Nanobody swaps against a cyanobacterial molybdopterin synthase sulfur carrier subunit

The binder covered a surface of strands and loops on the molybdopterin synthase sulfur carrier subunit from Cyanophyceae, where hydrophobic side chains lay beside charged ones and the C-terminal tail. Every structure and binding outcome described here was computed, not measured.

Target: MPEPISITVKLFAIYQEAYGQPEVQWQFSEGATVGAVRDRALAEHPKLEAWRDRTRLGLNLQFVADDTPLKDGDEVVLIPPVSGG

Starting nanobody: QVKLQESGGGLVQPGGSLRLSCASSVPVSSLFGVGWYRQAPGKQRELVAGITNEGRTFYADSVKGRFTISRDDAKNTVFLQMNSLTTEDTAVYYCNALVITDYGPAQYWGQGTQVTVSS

The predicted pose of the binder on its target:
Amino acid sequence: MPEPISITVKLFAIYQEAYGQPEVQWQFSEGATVGAVRDRALAEHPKLEAWRDRTRLGLNLQFVADDTPLKDGDEVVLIPPVSGG
Amino acid sequence: QVKLQESGGGLVQPGGSLRLSCASSVPVSSLFGVGWYRQAPGKQRELVAGITNEGRTFYADSVKGRFTISRDDAKNTVFLQMNSLTTEDTAVYYCNALVITDYGPAQYWGQGTQVTVSS
Repeated sequence: MPEPISITVKLFAIYQEAYGQPEVQWQFSEGATVGAVRDRALAEHPKLEAWRDRTRLGLNLQFVADDTPLKDGDEVVLIPPVSGG
Repeated sequence: QVKLQESGGGLVQPGGSLRLSCASSVPVSSLFGVGWYRQAPGKQRELVAGITNEGRTFYADSVKGRFTISRDDAKNTVFLQMNSLTTEDTAVYYCNALVITDYGPAQYWGQGTQVTVSS
């Protein structure tokens, strides 16, 4: 069996509100990609589905394609569009 | 806006060391993260090292163990210590700041500093 990988997920705006905290630690199967992080957030909080296509994904300070592989210890940032205040 | 100024590049022999500096016009602690990128002739720009506002560091595999990124909040400066340099490290090195704003993410780039490793 592949070992799970542990990912730090940084949450902003509507994601931070939905989870009630700025950061979570999540595990994924080996071979998971960055897009799986957004998929999980939207599966756990379906009201956020409208933001799927406008959520930027950062991986270790870089903006990357959804199919970029994750590694154990990676940091993913979920960045939704932000309305002006 | 964030203004970044790189310094410390130059000509060095293989096996040598250089220390690059990236001075920020705003407190470095206010940036989500700072990265050093490099671009060699004919190649795409690549992330070499990064450091977050929480002090977490990231390195490209090609530089692990040789390069160290660090941050001095009092000087508003991020450093890249480059040891055991080879000709393959020859590139223009750019500092990049990532900020998460109310209008989304924003990146700011410096002008770059040339590093040349040659005998």

Numbering runs sequentially along each chain, without an antibody scheme. Swapped residues are always the binder's, and the residues they touch are the target's. Each mutant was compared with the parent, the best design up to that point.

1. Asp102Asn removed a charge from CDR3, where the aspartate grazed Val82 and Ser83. The interaction was predicted to keep the parent's strength, and the swap was dropped. Asparagine made the same light contacts, suggesting that the charge mattered little.

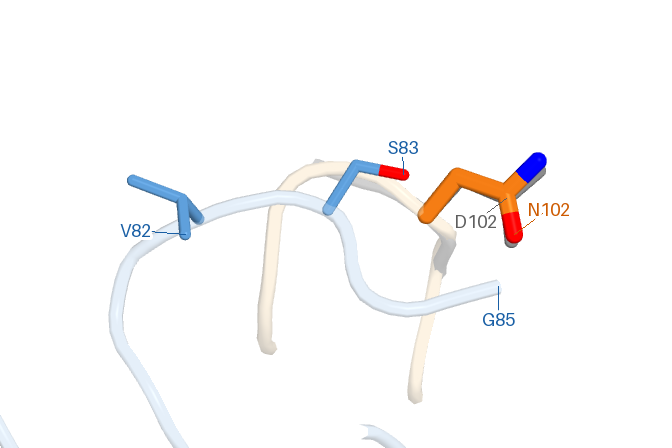
Asp102Asn near Val82, Ser83 and Gly85, with the old side chain gray, the new one orange and target residues blue. Each close-up shows one of several predicted models, with close polar atoms joined by dashes; the text counts only contacts that most of the models share.

2. Pro105Val + Gln107Glu changed two CDR3 residues, the proline resting on Phe63 and Ile79 and the glutamine on Phe63. Modelled binding was about equal, so the parent stayed. Both replacements kept those partners, leaving open whether each was neutral or their effects cancelled.

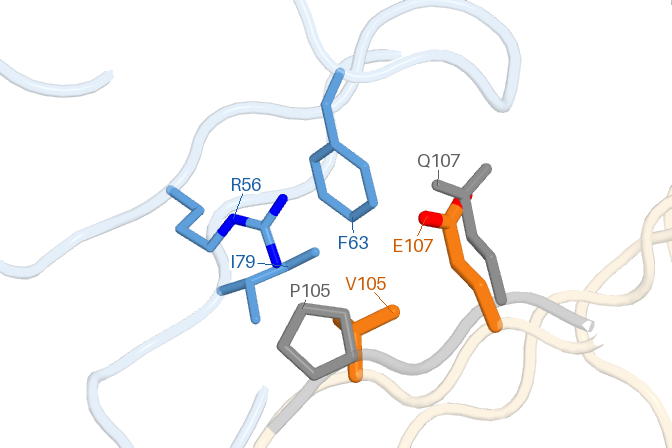
Pro105Val + Gln107Glu with the target's Arg56, Phe63 and Ile79.

3. Glu54Arg + Asp102Asn paired the first swap with a CDR2 charge reversal. Glu54 formed a salt bridge with Lys10 but also lay near the like-charged Glu23. Versus the parent, the mutant was predicted to bind worse, and it was set aside without a reliable pose. Since Asp102Asn alone was neutral, the likely cause was arginine turning attraction to Lys10 into repulsion.

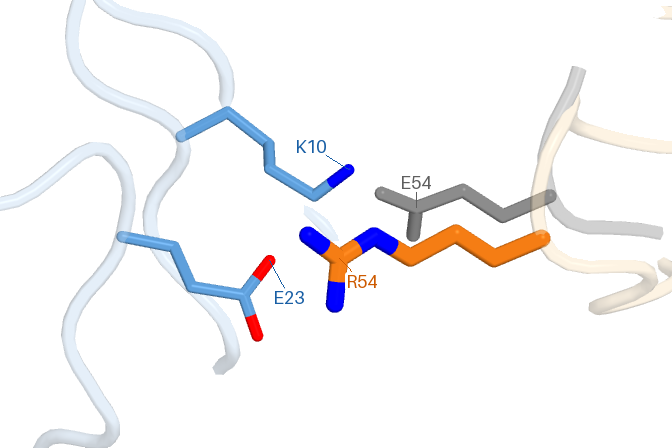
Glu54Arg beside Lys10 and Glu23.

4. Gly50Tyr + Thr52Trp put aromatic rings into CDR2, where the glycine brushed Leu61 and the threonine leaned against it. The complex was expected to form far less readily. No dependable pose emerged; crowding around Leu61 was plausible, though neither swap could be singled out.

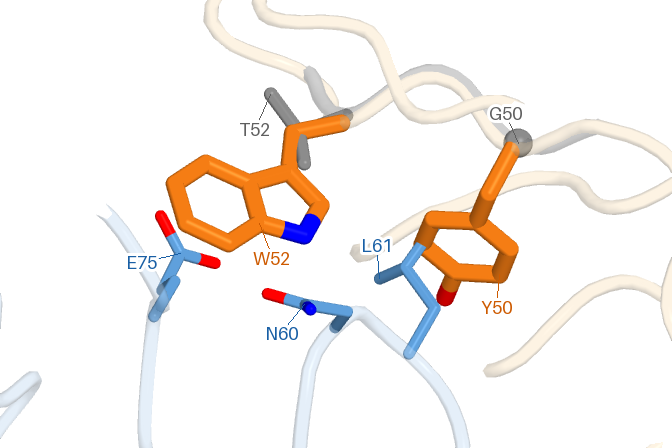
Gly50Tyr + Thr52Trp laid onto the parent's pose near Asn60, Leu61 and Glu75.

5. Phe58Gln replaced a CDR2 ring that lay against Asn60, Leu61 and Glu75. The predicted interaction lost much of the parent's strength. The mutant could not be placed with confidence, probably because a flexible amide was a poor substitute for a flat hydrophobic face over Leu61.

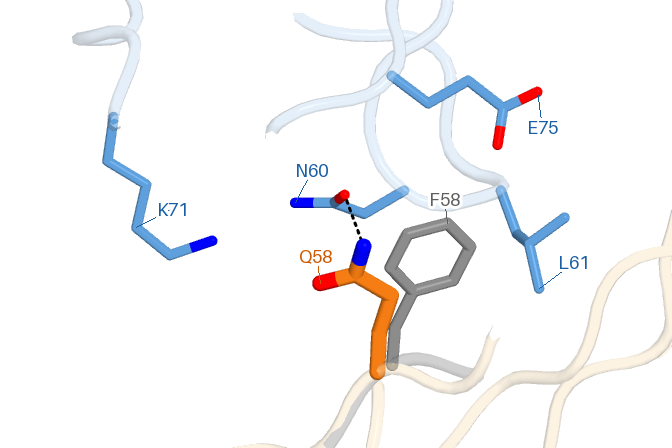
Phe58Gln with Asn60, Leu61, Lys71 and Glu75.

6. Gly50Trp introduced the largest side chain at the glycine skimming Leu61. In the model, this mutant bound far worse. Its placement was uncertain, and with Thr52 intact, bulk at position 50 appeared sufficient to disrupt the fit.

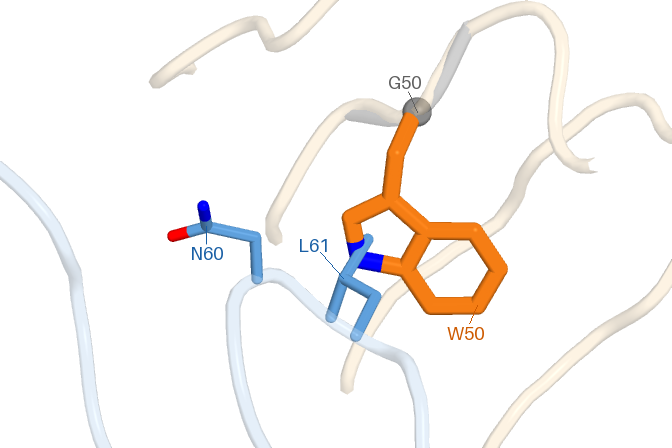
Gly50Trp laid onto the parent's pose near Asn60 and Leu61.

7. Arg56Tyr + Phe58Gln altered the CDR2 arginine salt-bridged to Glu75 and the ring over Asn60, Leu61 and Glu75. Versus the parent, computed binding was much weaker, with no settled pose. Phe58Gln had caused a large loss alone, so the tyrosine's own effect remained unknown.

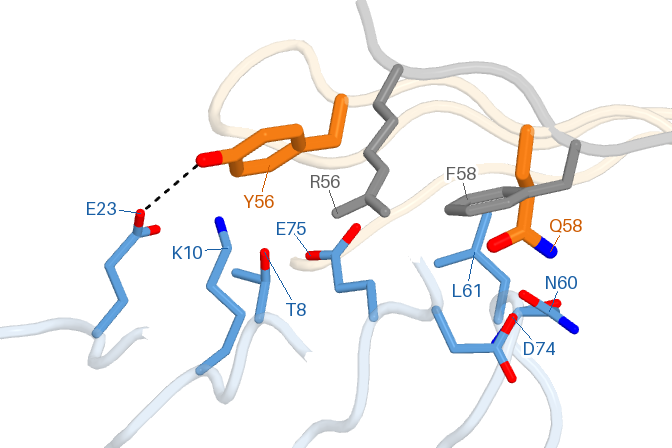
Arg56Tyr + Phe58Gln among Thr8, Lys10, Glu23, Asn60, Leu61, Asp74 and Glu75.

8. Pro105Val by itself replaced the proline resting on Phe63 and Ile79. The complex was predicted to form more readily, and this mutant became the parent. Valine kept the same partners, so the contacts did not explain the gain; a branched side chain or freer backbone may have fitted the hydrophobic patch better. In hindsight, Gln107Glu had probably offset this benefit in mutant 2.

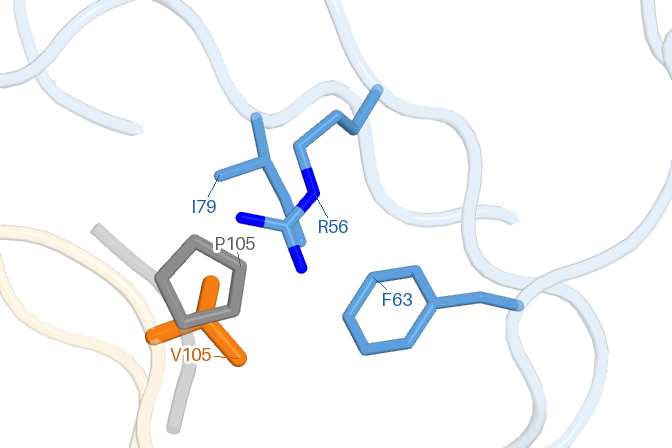
Pro105Val with the target's Arg56, Phe63 and Ile79.

9. Ile51Met changed a CDR2 residue with only glancing contact to Leu61. The modelled interaction weakened greatly against the new parent, and no trustworthy pose remained. So slight a contact hardly explained the loss; the branched isoleucine may have supported the loop's shape.

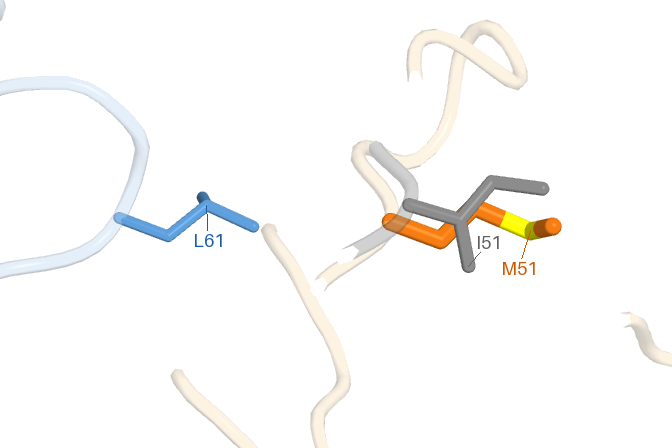
Ile51Met near Leu61.

10. Ile100Asn put a polar group in CDR3 where isoleucine sat against Phe12. The mutant was predicted to bind far worse. It lacked a convincing pose, consistent with the cost of shielding an amide from water against a nonpolar surface.

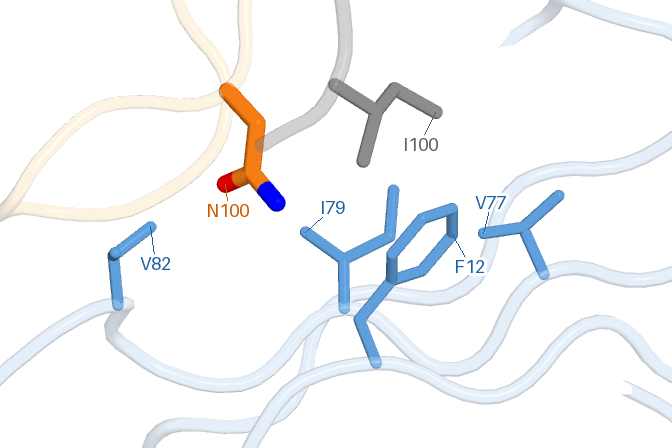
Ile100Asn with Phe12, Val77, Ile79 and Val82.

11. Phe58Tyr added a hydroxyl to the ring covering Asn60, Leu61 and Glu75. Versus the parent, predicted binding fell steeply and the pose became unreliable. Aromatic character was apparently not enough: together with the glutamine result, this suggested a snug site intolerant of polar groups.

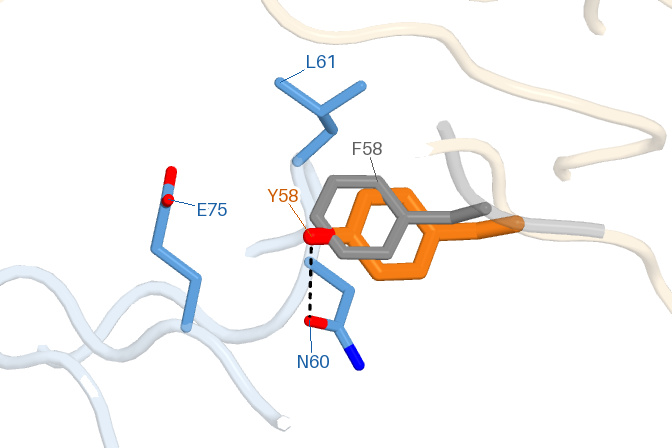
Phe58Tyr with Asn60, Leu61 and Glu75.

12. Arg56Lys kept the charge of an arginine that lay along Glu75, salt-bridged to it and hydrogen-bonded to the Gly73 backbone. The complex was expected to form about as readily, so the parent stayed. Lysine retained only the backbone bond, implying that the salt bridge was dispensable here.

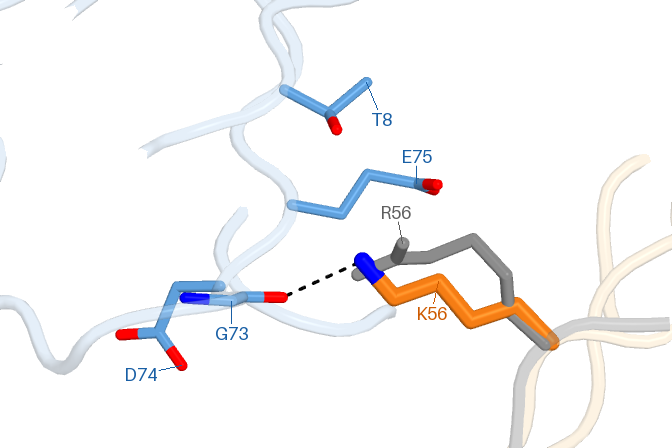
Arg56Lys with Thr8, Gly73, Asp74 and Glu75.

13. Gly33Ile + Asp102Asn changed a CDR1 glycine grazing Leu61 and an aspartate whose backbone now hydrogen-bonded to that of Ser83. The predicted interaction was far weaker than the parent's, without a clear pose. Asp102Asn had been neutral in the starting design and need not break a backbone bond, so suspicion fell on isoleucine's bulk, although it was never tested alone.

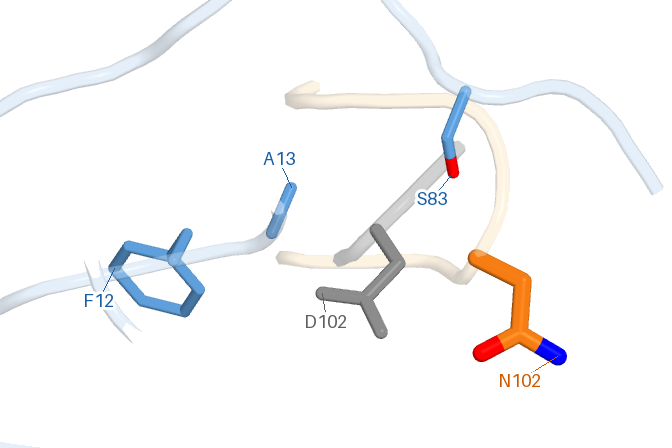
Asp102Asn laid onto the parent's pose near Phe12, Ala13 and Ser83.

14. Gly50Arg placed a long, charged side chain at the glycine next to Leu61. This mutant bound far worse in the prediction and could not be positioned reliably. Like tyrosine and tryptophan, arginine probably needed more room than the site offered.

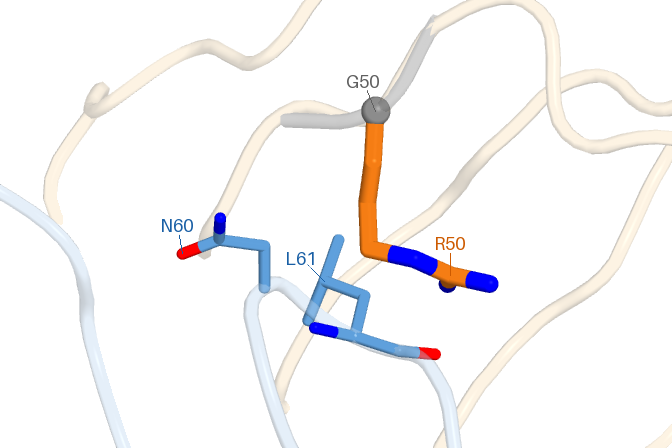
Gly50Arg laid onto the parent's pose near Asn60 and Leu61.

15. Phe32Tyr + Phe58Arg changed the CDR1 ring against Phe12, Leu61 and Val77 and the CDR2 ring against Asn60, Leu61 and Glu75. Versus the parent, modelled binding was much poorer, and the pose was uncertain. The earlier losses at position 58 made arginine the likelier cause, though the pair did not isolate it.

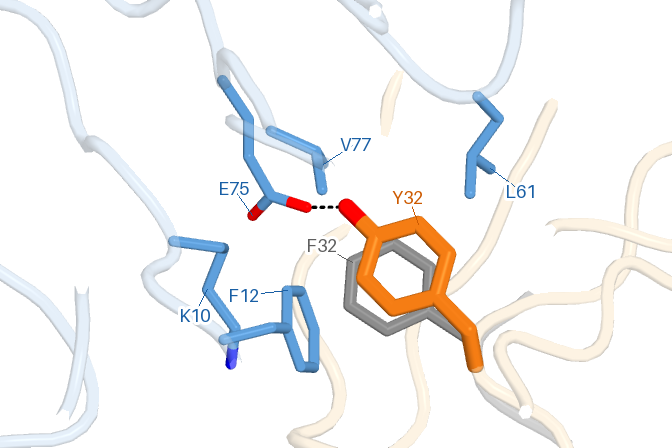
Phe32Tyr with Lys10, Phe12, Leu61, Glu75 and Val77.

16. Phe32Tyr + Thr101Asn combined the same CDR1 swap with one at a CDR3 threonine that had no consistent target contact. The complex was predicted to form more readily, and both swaps entered the parent. Tyr32 kept Phe12 and Leu61, traded Val77 for Lys10 and hydrogen-bonded to Glu75, while Asn101 brushed Phe12. A hydroxyl reaching the charged rim of the hydrophobic patch was a plausible benefit, but the credit could not be divided.

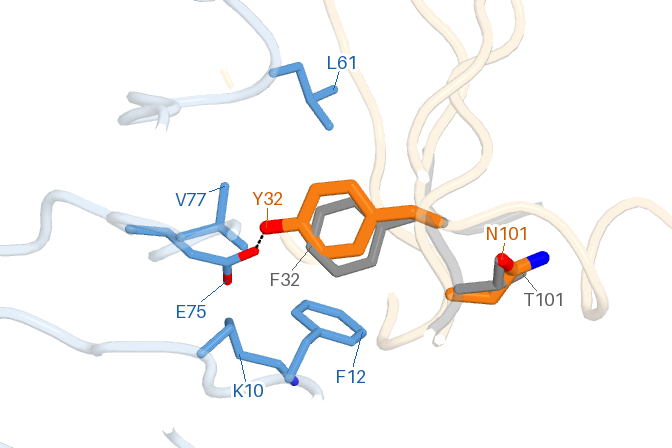
Phe32Tyr + Thr101Asn with Lys10, Phe12, Leu61, Glu75 and Val77.

17. Leu98Val + Ile100Val shortened two CDR3 side chains, the leucine lying on Leu61 and Phe63 and the isoleucine now on Phe12, Val77 and Ile79. The computed interaction lost a great deal of strength. Val98 made no lasting contact, Val100 kept only Phe12, and the binder's Asp102 lost a hydrogen bond to the Ala13 backbone. The valines seemed too short, between them, to cover the patch.

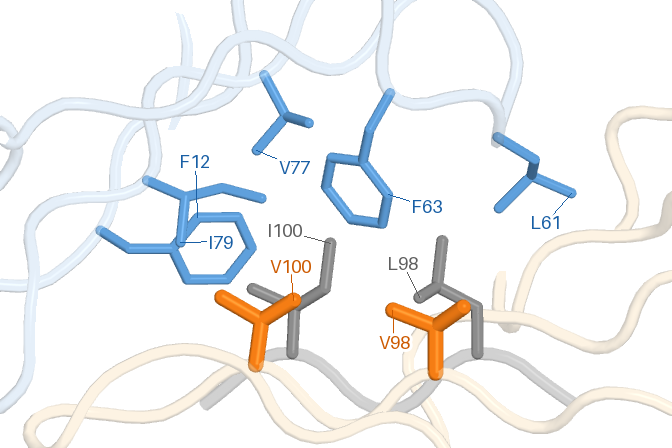
Leu98Val + Ile100Val with Phe12, Leu61, Phe63, Val77 and Ile79.

18. Val34Ile + Gly104Leu enlarged a CDR1 residue just reaching Leu61 and a CDR3 residue just reaching Val82. The mutant was predicted to bind better and became the parent. Both contacts stayed light and did not account for the gain; either swap might have steadied its loop.

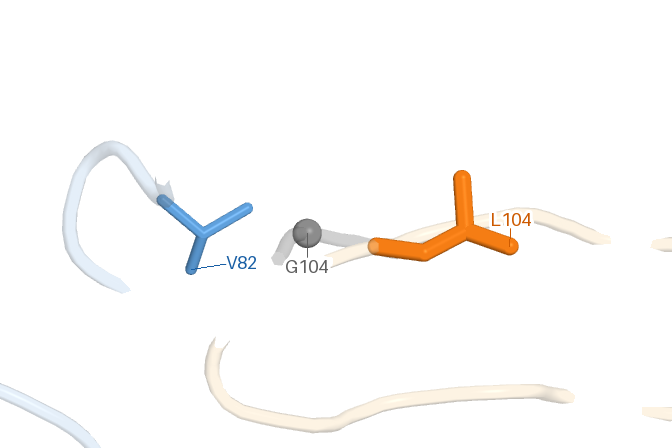
Gly104Leu near Val82.

Mutant 18 was the best design overall, carrying Phe32Tyr + Val34Ile + Thr101Asn + Gly104Leu + Pro105Val. It was predicted to bind far better than the starting nanobody, with moderate confidence in the modelled interface.

Final nanobody: QVKLQESGGGLVQPGGSLRLSCASSVPVSSLYGIGWYRQAPGKQRELVAGITNEGRTFYADSVKGRFTISRDDAKNTVFLQMNSLTTEDTAVYYCNALVINDYLVAQYWGQGTQVTVSS

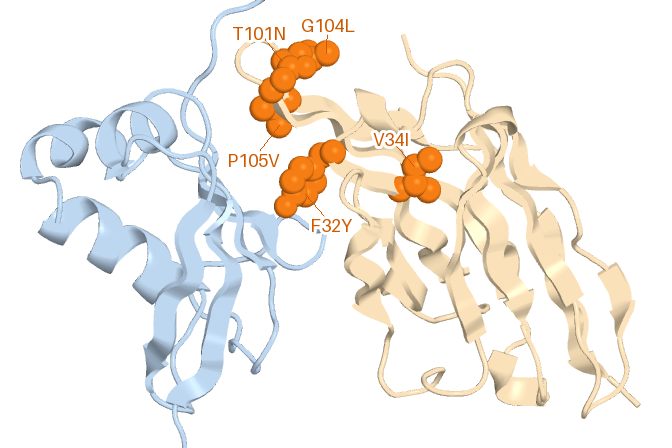
The final complex, with the target pale blue, the binder pale orange and side chains that differ from the start as orange spheres.

The predictions favored close hydrophobic coverage of the target's Phe12, Leu61, Phe63, Val77 and Ile79. On the binder, that meant phenylalanine at 58, the reach of Leu98 and Ile100, valine at 105, and a ring at 32, where tyrosine could also bond to Glu75. Around this core, they favored an acid at 54 facing Lys10 and accepted arginine or lysine at 56 bonding to the Gly73 backbone. The binder's Asp102 tied CDR3 to the backbones of Ala13 and Ser83 in the final model.

The predictions argued against bulk at binder position 50 and probably 33, methionine at 51, polar groups at 58 or 100, and shortening 98 and 100 together. Less directly, they also disfavored a positive charge at 54 and glutamate at 107.